How can a small helical protein grip a surface that mixes aromatic rings, charges and exposed backbone? This site on a bacterial tellurite resistance methyltransferase TehB-like domain-containing protein presents tyrosines that invite close packing, alongside lysine, arginine and loop backbone that need polar partners if buried.

Target sequence: MSKPIYDKYYKKQNYFGEPYPGLQKFFAEYKYKGNVLDLGCGQGRDALYLGRLGYKVKGIDISKVGLDQMNNIARNEKLQVIGEVGDIYSYSITDEYDIVLLDSILHFYKAEFHKETDFIKRIALELKVGGVLCNFMIEGASREKHLKTVINNTGINWKIINEGYTDYPDYNSQYHMYIVKKYSIS

Starting minibinder, 64 residues: MREIFEGMNLDELYFMEDLVPALIFEAQKHKESKSIRKLIKELQAIYKIVLQVGDKKAIEEENQ

A model of the two together, with the target as the first chain:
């Protein structure tokens, strides 16, 4: 298990800015403001934004400090957003969640390749029928192909709701958006 | 500059994929400085190279 230097820096910084424009647009335009599970929610950049849009958000993260910051803001703004300390790799998904959000959780670096592959496979299998899986990760043809391969190899019928790229202007980079709805277990 | 990253193996490039955005994040805190804004632009250019070279090497390793 690798704890990259950048992981340490980001947690110490406690800031990630605004959600990606493409993430903002998708959730603002999505018709059903349901229950969202934000796995690895950090300080709540995405979760708080979704709460302000009217979603009910449960965040899971290992950082108590980040969760306390998010929970305090949610309480003060009266948002339906709450964070719980937990290990996303062992957190079981229940049928209460309409949307599972993964933002910057998957990288498929060599050291984490199998762990992340098993993780996304489990999430895809545990997601309820009718549920939506939203993944945002740094662009790369190799990692994008692998993600799609793992999802497709579940044997589940998926509908692509949205796929594309969103800018992250502060870094002059692009994040891949892969948003799929689980239709059936045939 | 590209030559440096093309000389790196995939693990080194993944390390850079973590490091460069952290440097950009820290530098953004001082963007009132013209010199720091220039550094941010250079780091952003480096980040693009790292991502391009890393992805190319990942694909090459898949085909071996």
């Amino acid at each position: 298990m690798s704890k990259p230097i950048y992981d340490k820096y980001y947690k110490k910084q406690n800031y990630f800015g605004e959600p990606y424009p493409g993430l903002q647009k998708f959730f603002a335009e999505y018709k059903y403001k349901g229950n969202v599970l934000d796995l690895g929610c950090g300080q709540g950049r995405d979760a708080l934004y979704l709460g302000r849009l009217g979603y009910k958000v449960k965040g899971i993260d290992i950082s108590k400090v980040g969760l306390d910051q998010m929970n305090n803001i949610a309480r003060n703004e009266k948002l339906q957003v709450i964070g719980e300390v937990g290990d996303i790799y062992s957190y079981s998904i229940t049928d209460e969640y309409d949307i599972v959000l993964l933002d910057s959780i998957l990288h498929f670096y060599k050291a984490e390749f199998h762990k992340e592959t098993d993780f996304i496979k489990r999430i895809a299998l545990e997601l309820k029928v009718g549920g939506v899986l939203c993944n945002f990760m740094i662009e790369g043809a190799s990692r994008e192909k692998h993600l799609k391969t793992v999802i497709n190899n579940t044997g589940i019928n998926w509908k692509i709701i949205n796929e594309g790229y969103t800018d992250y202007p502060d870094y002059n980079s692009q994040y891949h958006m892969y948003i799929v709805k689980k239709y059936s277990i045939s | 500059m590209r030559e440096i990253f093309e000389g790196m193996n995939l693990d080194e490039l993944y390390f850079m994929e973590d490091l460069v955005p952290a440097l950009i994040f820290e530098a953004q805190k001082h963007k009132e400085s013209k010199s720091i804004r220039k550094l941010i632009k250079e780091l952003q250019a480096i980040y693009k190279i790292v991502l391009q070279v890393g992805d190319k090497k990942a694909i090459e390793e898949e085909n071996q």

The binder meets the target through its second and third helices. Each mutant is compared with the template, the best design so far. All structures and binding effects here come from computation rather than measurement.

Q: What does Q28H do in the binder's second helix?

A: It scores level with the template, which stays. Like glutamine, histidine hydrogen-bonds to the backbone of target Asp170. It also packs against that residue, while binder Phe25 loses contact with target Gln13.

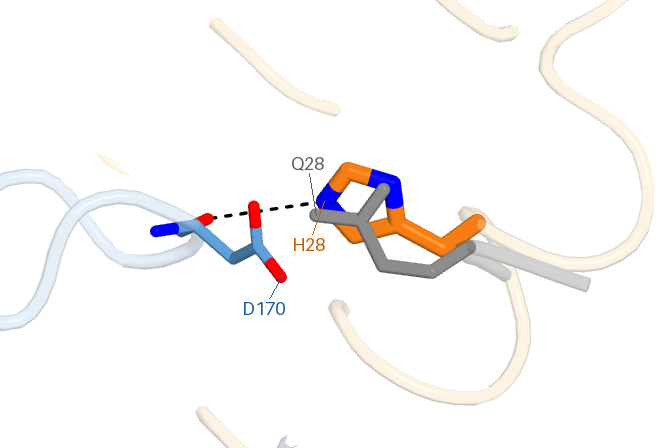
Q28H beside target Asp170, with the old side chain gray, the new one orange and target residues blue. The close-ups each come from a single predicted structure, whose polar contacts are dashed; some don't hold up in repeat predictions, and the text doesn't count them.

Q: How does Y47F+A58G fare in the third helix?

A: This mutant scores far below the template, with no reliable pose. Binder Tyr47 normally rests against target Tyr171 and Ser173, while Ala58 only grazes target Ser142. The missing hydroxyl could matter, as could glycine's tendency to loosen helices, but the two are not separated.

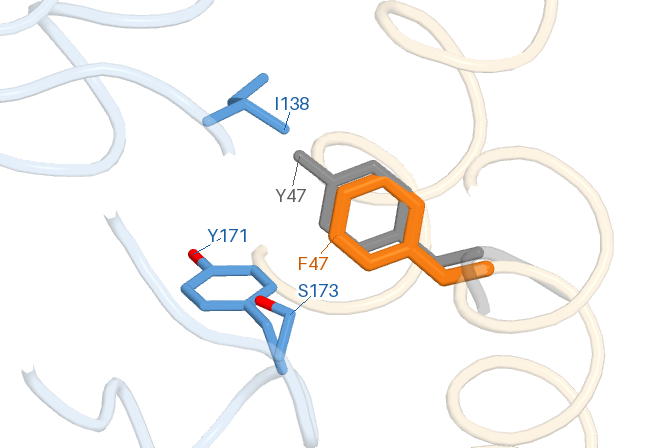
Y47F with target Ile138, Tyr171 and Ser173.

Q: What happens with G54R, also in the third helix?

A: It scores above the template and replaces it. Glycine has no steady contact, whereas arginine hydrogen-bonds to the backbone of target Glu139. That reach apparently outweighs the like charge of nearby target Arg143 and lost packing on target Tyr6 and Gln13.

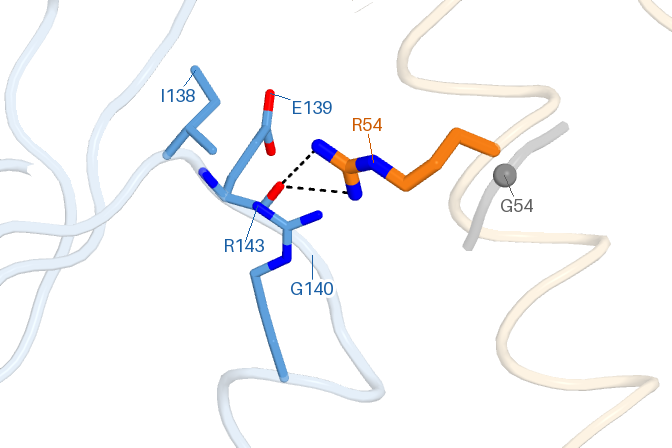
G54R with target Ile138, Glu139, Gly140 and Arg143.

Q: What about F25R+Q28H in the second helix?

A: The pair scores about the same as the template and is not kept. Binder Phe25 packs against target Tyr15, but arginine merely brushes target Tyr171. His28 preserves the bond to target Asp170, and binder Glu62 loses its bond to target Ser142. The Phe25 ring seems dispensable in this combination.

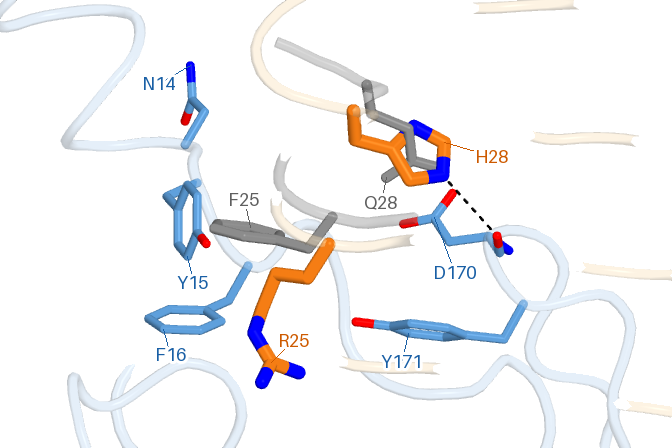
F25R+Q28H with target Tyr15, Phe16, Asp170 and Tyr171.

Q: How does Y14D, earlier in that helix, compare?

A: It falls far below the template, and no dependable pose emerges. Binder Tyr14 lies against target Tyr109. In this background, a short, charged aspartate apparently cannot make up for the ring.

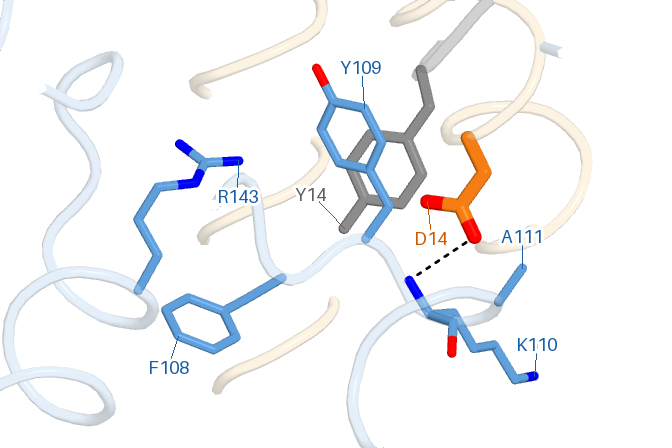
Y14D with target Phe108, Tyr109, Lys110 and Arg143.

Q: What does E26S do in the second helix?

A: The mutant ties with the template, which stays. Glutamate has no steady target contact and serine hardly reaches target Tyr9, suggesting a peripheral position.

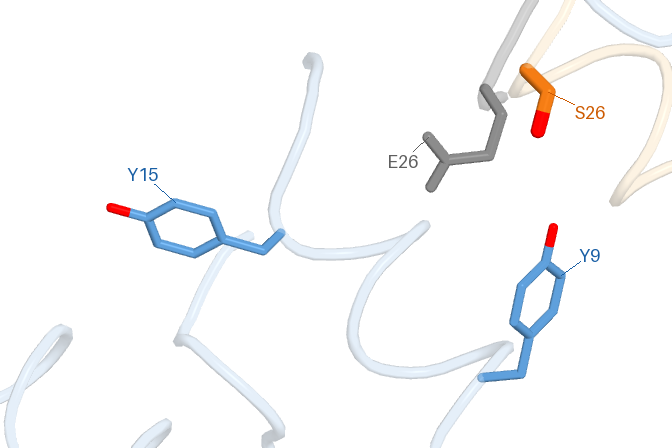
E26S with target Tyr9 and Tyr15.

Q: How does Y14D+Q28H fare?

A: It scores above the template and is carried forward alongside G54R. Binder Asp14 keeps contact with target Tyr109 and adds a hydrogen bond to the backbone of target Lys110. His28 both bonds to and packs against target Asp170.

Elsewhere, binder Asp11 gains a salt bridge to target Lys110 as Glu61 loses one, Tyr47 reaches target Ile138, and Arg54 switches from the backbone of target Glu139 to that of Phe108. Neither mutation helps alone in the earlier mutants, so the gain seems to need both, though the contacts do not show why.

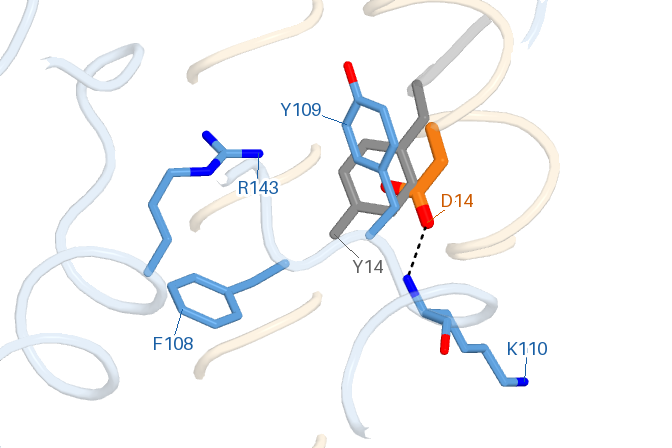
Y14D with target Phe108, Tyr109, Lys110 and Arg143.

Q: What is the effect of D55A in the third helix?

A: It scores far below the template, without a trustworthy pose. Binder Asp55 nestles against target Gly140 and Ala141 and hydrogen-bonds to the backbone of Ala141 and Ser142. A carboxylate suits the exposed amide groups at the start of a helix, and alanine probably leaves them unpartnered.

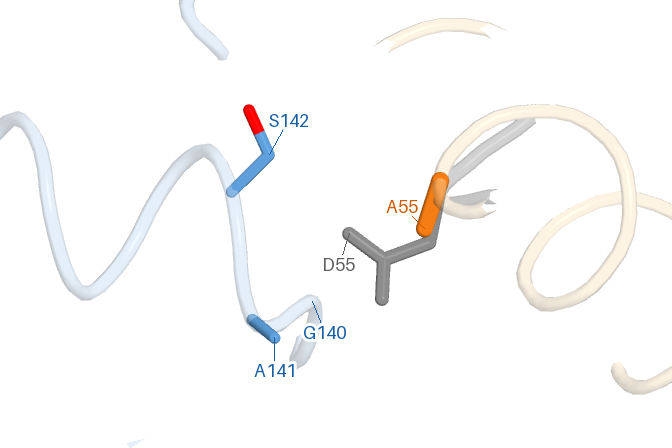
D55A overlaid on the template's pose, with target Gly140, Ala141 and Ser142.

Q: And Y47M, in the same helix?

A: The result is far below the template, with the pose uncertain. Binder Tyr47 spans target Ile138, Tyr171 and Ser173. Flexible methionine may fill this space poorly, and like the earlier phenylalanine it lacks a hydroxyl.

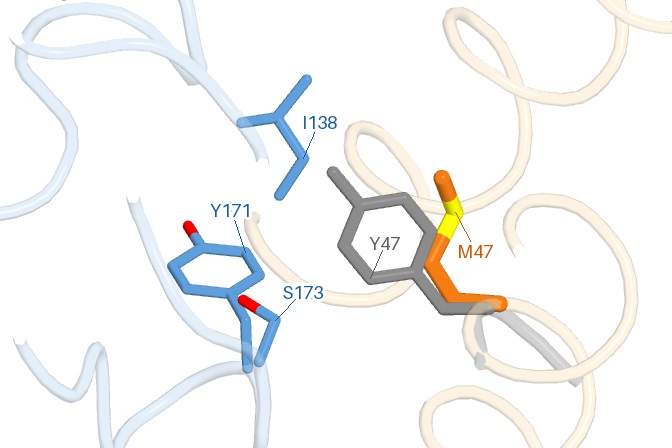
Y47M overlaid on the template's pose, with target Ile138, Tyr171 and Ser173.

Q: What does A22H change in the second helix?

A: It scores on a par with the template and is set aside. Alanine touches target Tyr6, whereas histidine leans on Tyr9, and binder Asp18 loses its hydrogen bond to target Tyr109. Trading one aromatic neighbor for another seems to bring no net benefit.

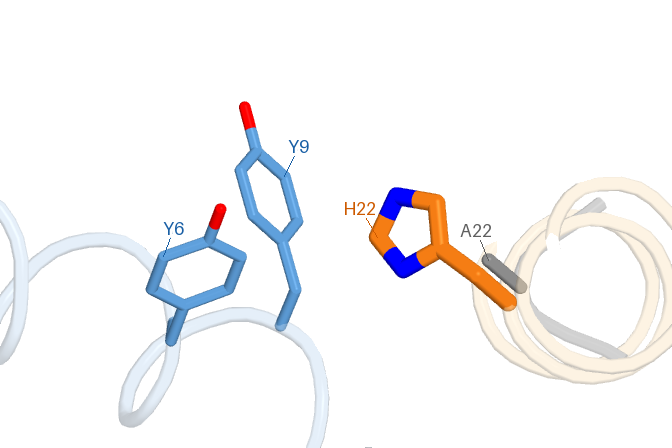
A22H with target Tyr6 and Tyr9.

Q: How does D18E+R54A, spanning both helices, compare?

A: It scores far below the template, and the binder shifts. Binder Asp18 normally packs on and bonds to target Tyr109, while Arg54 bonds to the backbone of target Phe108. Neither replacement holds a steady contact, and binder Leu10 leaves target Lys110. Either mutation could be responsible.

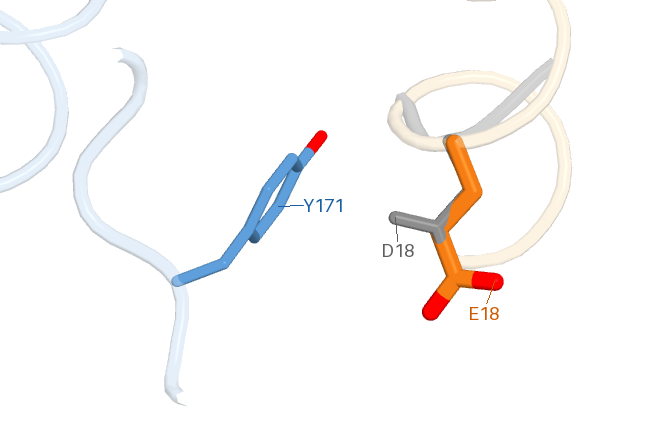
D18E near target Tyr171, with the old binder overlaid on the new pose.

Q: What happens with D14E?

A: This mutant lands far below the template, with no convincing pose. Glutamate keeps the charge but adds a methylene, which may spoil the fit that lets binder Asp14 touch target Tyr109 while bonding to the Lys110 backbone.

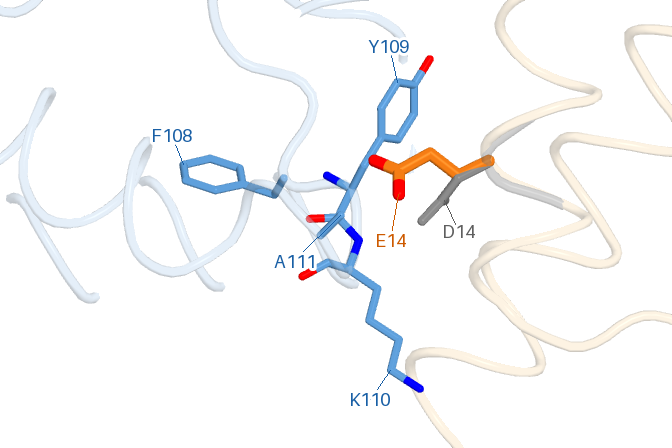
D14E overlaid on the template's pose, with target Tyr109 and Lys110.

Q: How does L19Q+A58L fare, with one mutation in each helix?

A: It scores much like the template, which stays. Binder Gln19 gives up leucine's contact with target Tyr6, while Leu58 packs against target Ser142, which alanine only skims. Binder Glu17 takes over from Asp18 in bonding to target Tyr109, and binder Lys29 meets the like-charged target Lys12. Gains and losses may cancel.

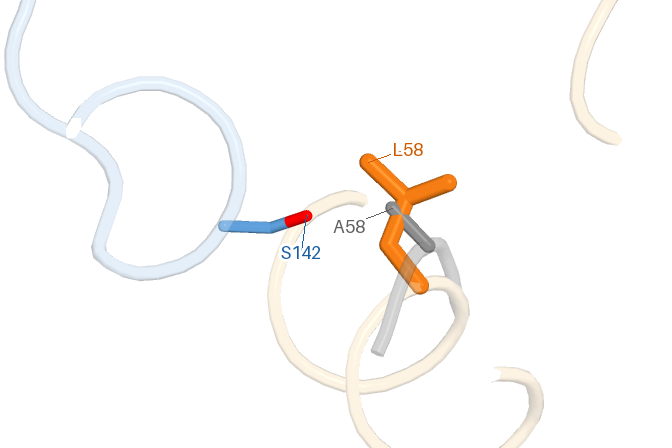
A58L with target Ser142.

Q: What does D11L do in the second helix?

A: It scores far below the template and yields no reliable pose. Leucine cannot reproduce binder Asp11's salt bridge to target Lys110, so that charge pair probably helps anchor this end of the helix.

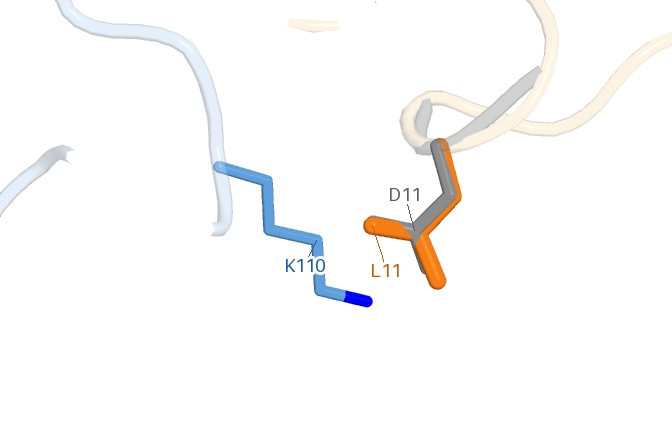
D11L overlaid on the template's pose, with target Lys110.

Q: What about R54K?

A: The mutant ends up far below the template, its pose unresolved. Lysine keeps a positive charge near target Arg143 but lacks arginine's longer reach and multiple hydrogen-bond donors. It may therefore suffer the repulsion without securing the backbone of target Phe108.

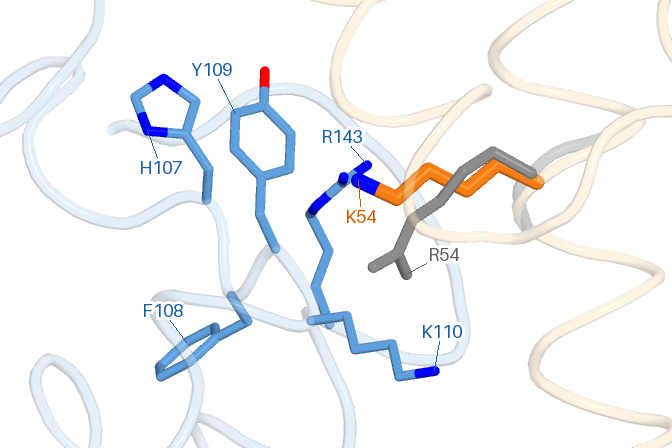
R54K overlaid on the template's pose, with target Phe108, Tyr109 and Arg143.

Q: How does L19Y+D55H compare?

A: It scores far below the template, with no credible pose. Tyrosine enlarges the binder residue touching target Tyr6, and histidine removes the carboxylate bonded to the backbone of target Ala141 and Ser142. D55A makes the latter the likelier cause, though L19Y is never tested alone.

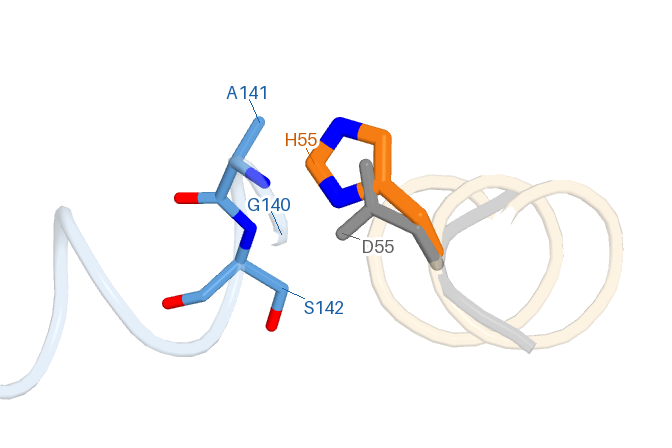
D55H overlaid on the template's pose, with target Gly140, Ala141 and Ser142.

Q: What is the effect of D18M?

A: It scores above the template and takes its place. Binder Asp18 bonds to target Tyr109 but sits near the like charge of target Asp7. Methionine packs against target Tyr10 and Tyr109, and its backbone hydrogen-bonds to Tyr10. Binder Glu17 picks up the bond to Tyr109, while Leu10 loses contact with target Lys110. A neutral, flexible side chain plausibly suits this aromatic patch and relieves the repulsion.

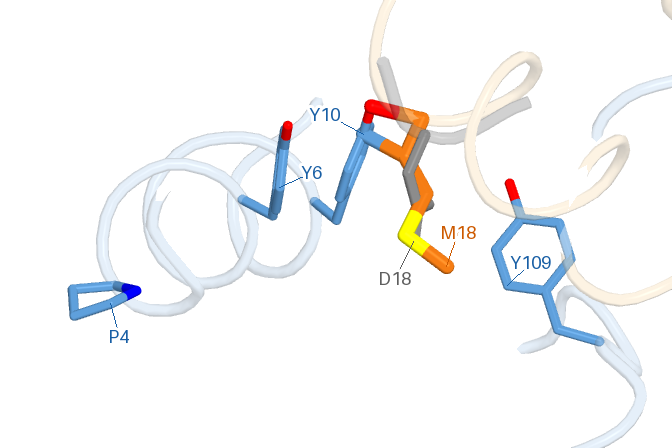
D18M with target Pro4, Tyr6, Tyr10 and Tyr109.

The best design overall carries Y14D+D18M+Q28H+G54R. It scores far above the start, with a confidently predicted interface.

Final sequence: MREIFEGMNLDELDFMEMLVPALIFEAHKHKESKSIRKLIKELQAIYKIVLQVRDKKAIEEENQ

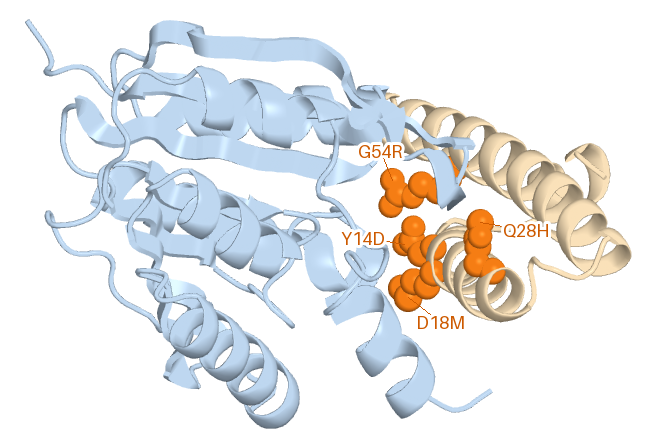
The final complex, with the target pale blue, the binder pale orange and the changed side chains as orange spheres.

On the binder's second helix, the predictions favor Asp11 paired with target Lys110 and Met18 against target Tyr10 and Tyr109. They favor Asp14 at the Lys110 backbone when accompanied by His28 at target Asp170. On the third helix, they favor Tyr47 against target Tyr171, Arg54 reaching the Phe108 backbone, and Asp55 bonding to the backbone of Ala141 and Ser142. Binder Glu17, Pro21, Ile24, Gln44 and Leu51 also make contact but are untested, while positions 22, 25 and 26 tolerate the changes tried.

The predictions argue against removing the carboxylates at binder positions 11 and 55, replacing Tyr47, or introducing Asp14 alone. Even same-charge swaps, glutamate at 14 or lysine at 54, fare badly, so this target appears to want the right length and shape as well as the right charge.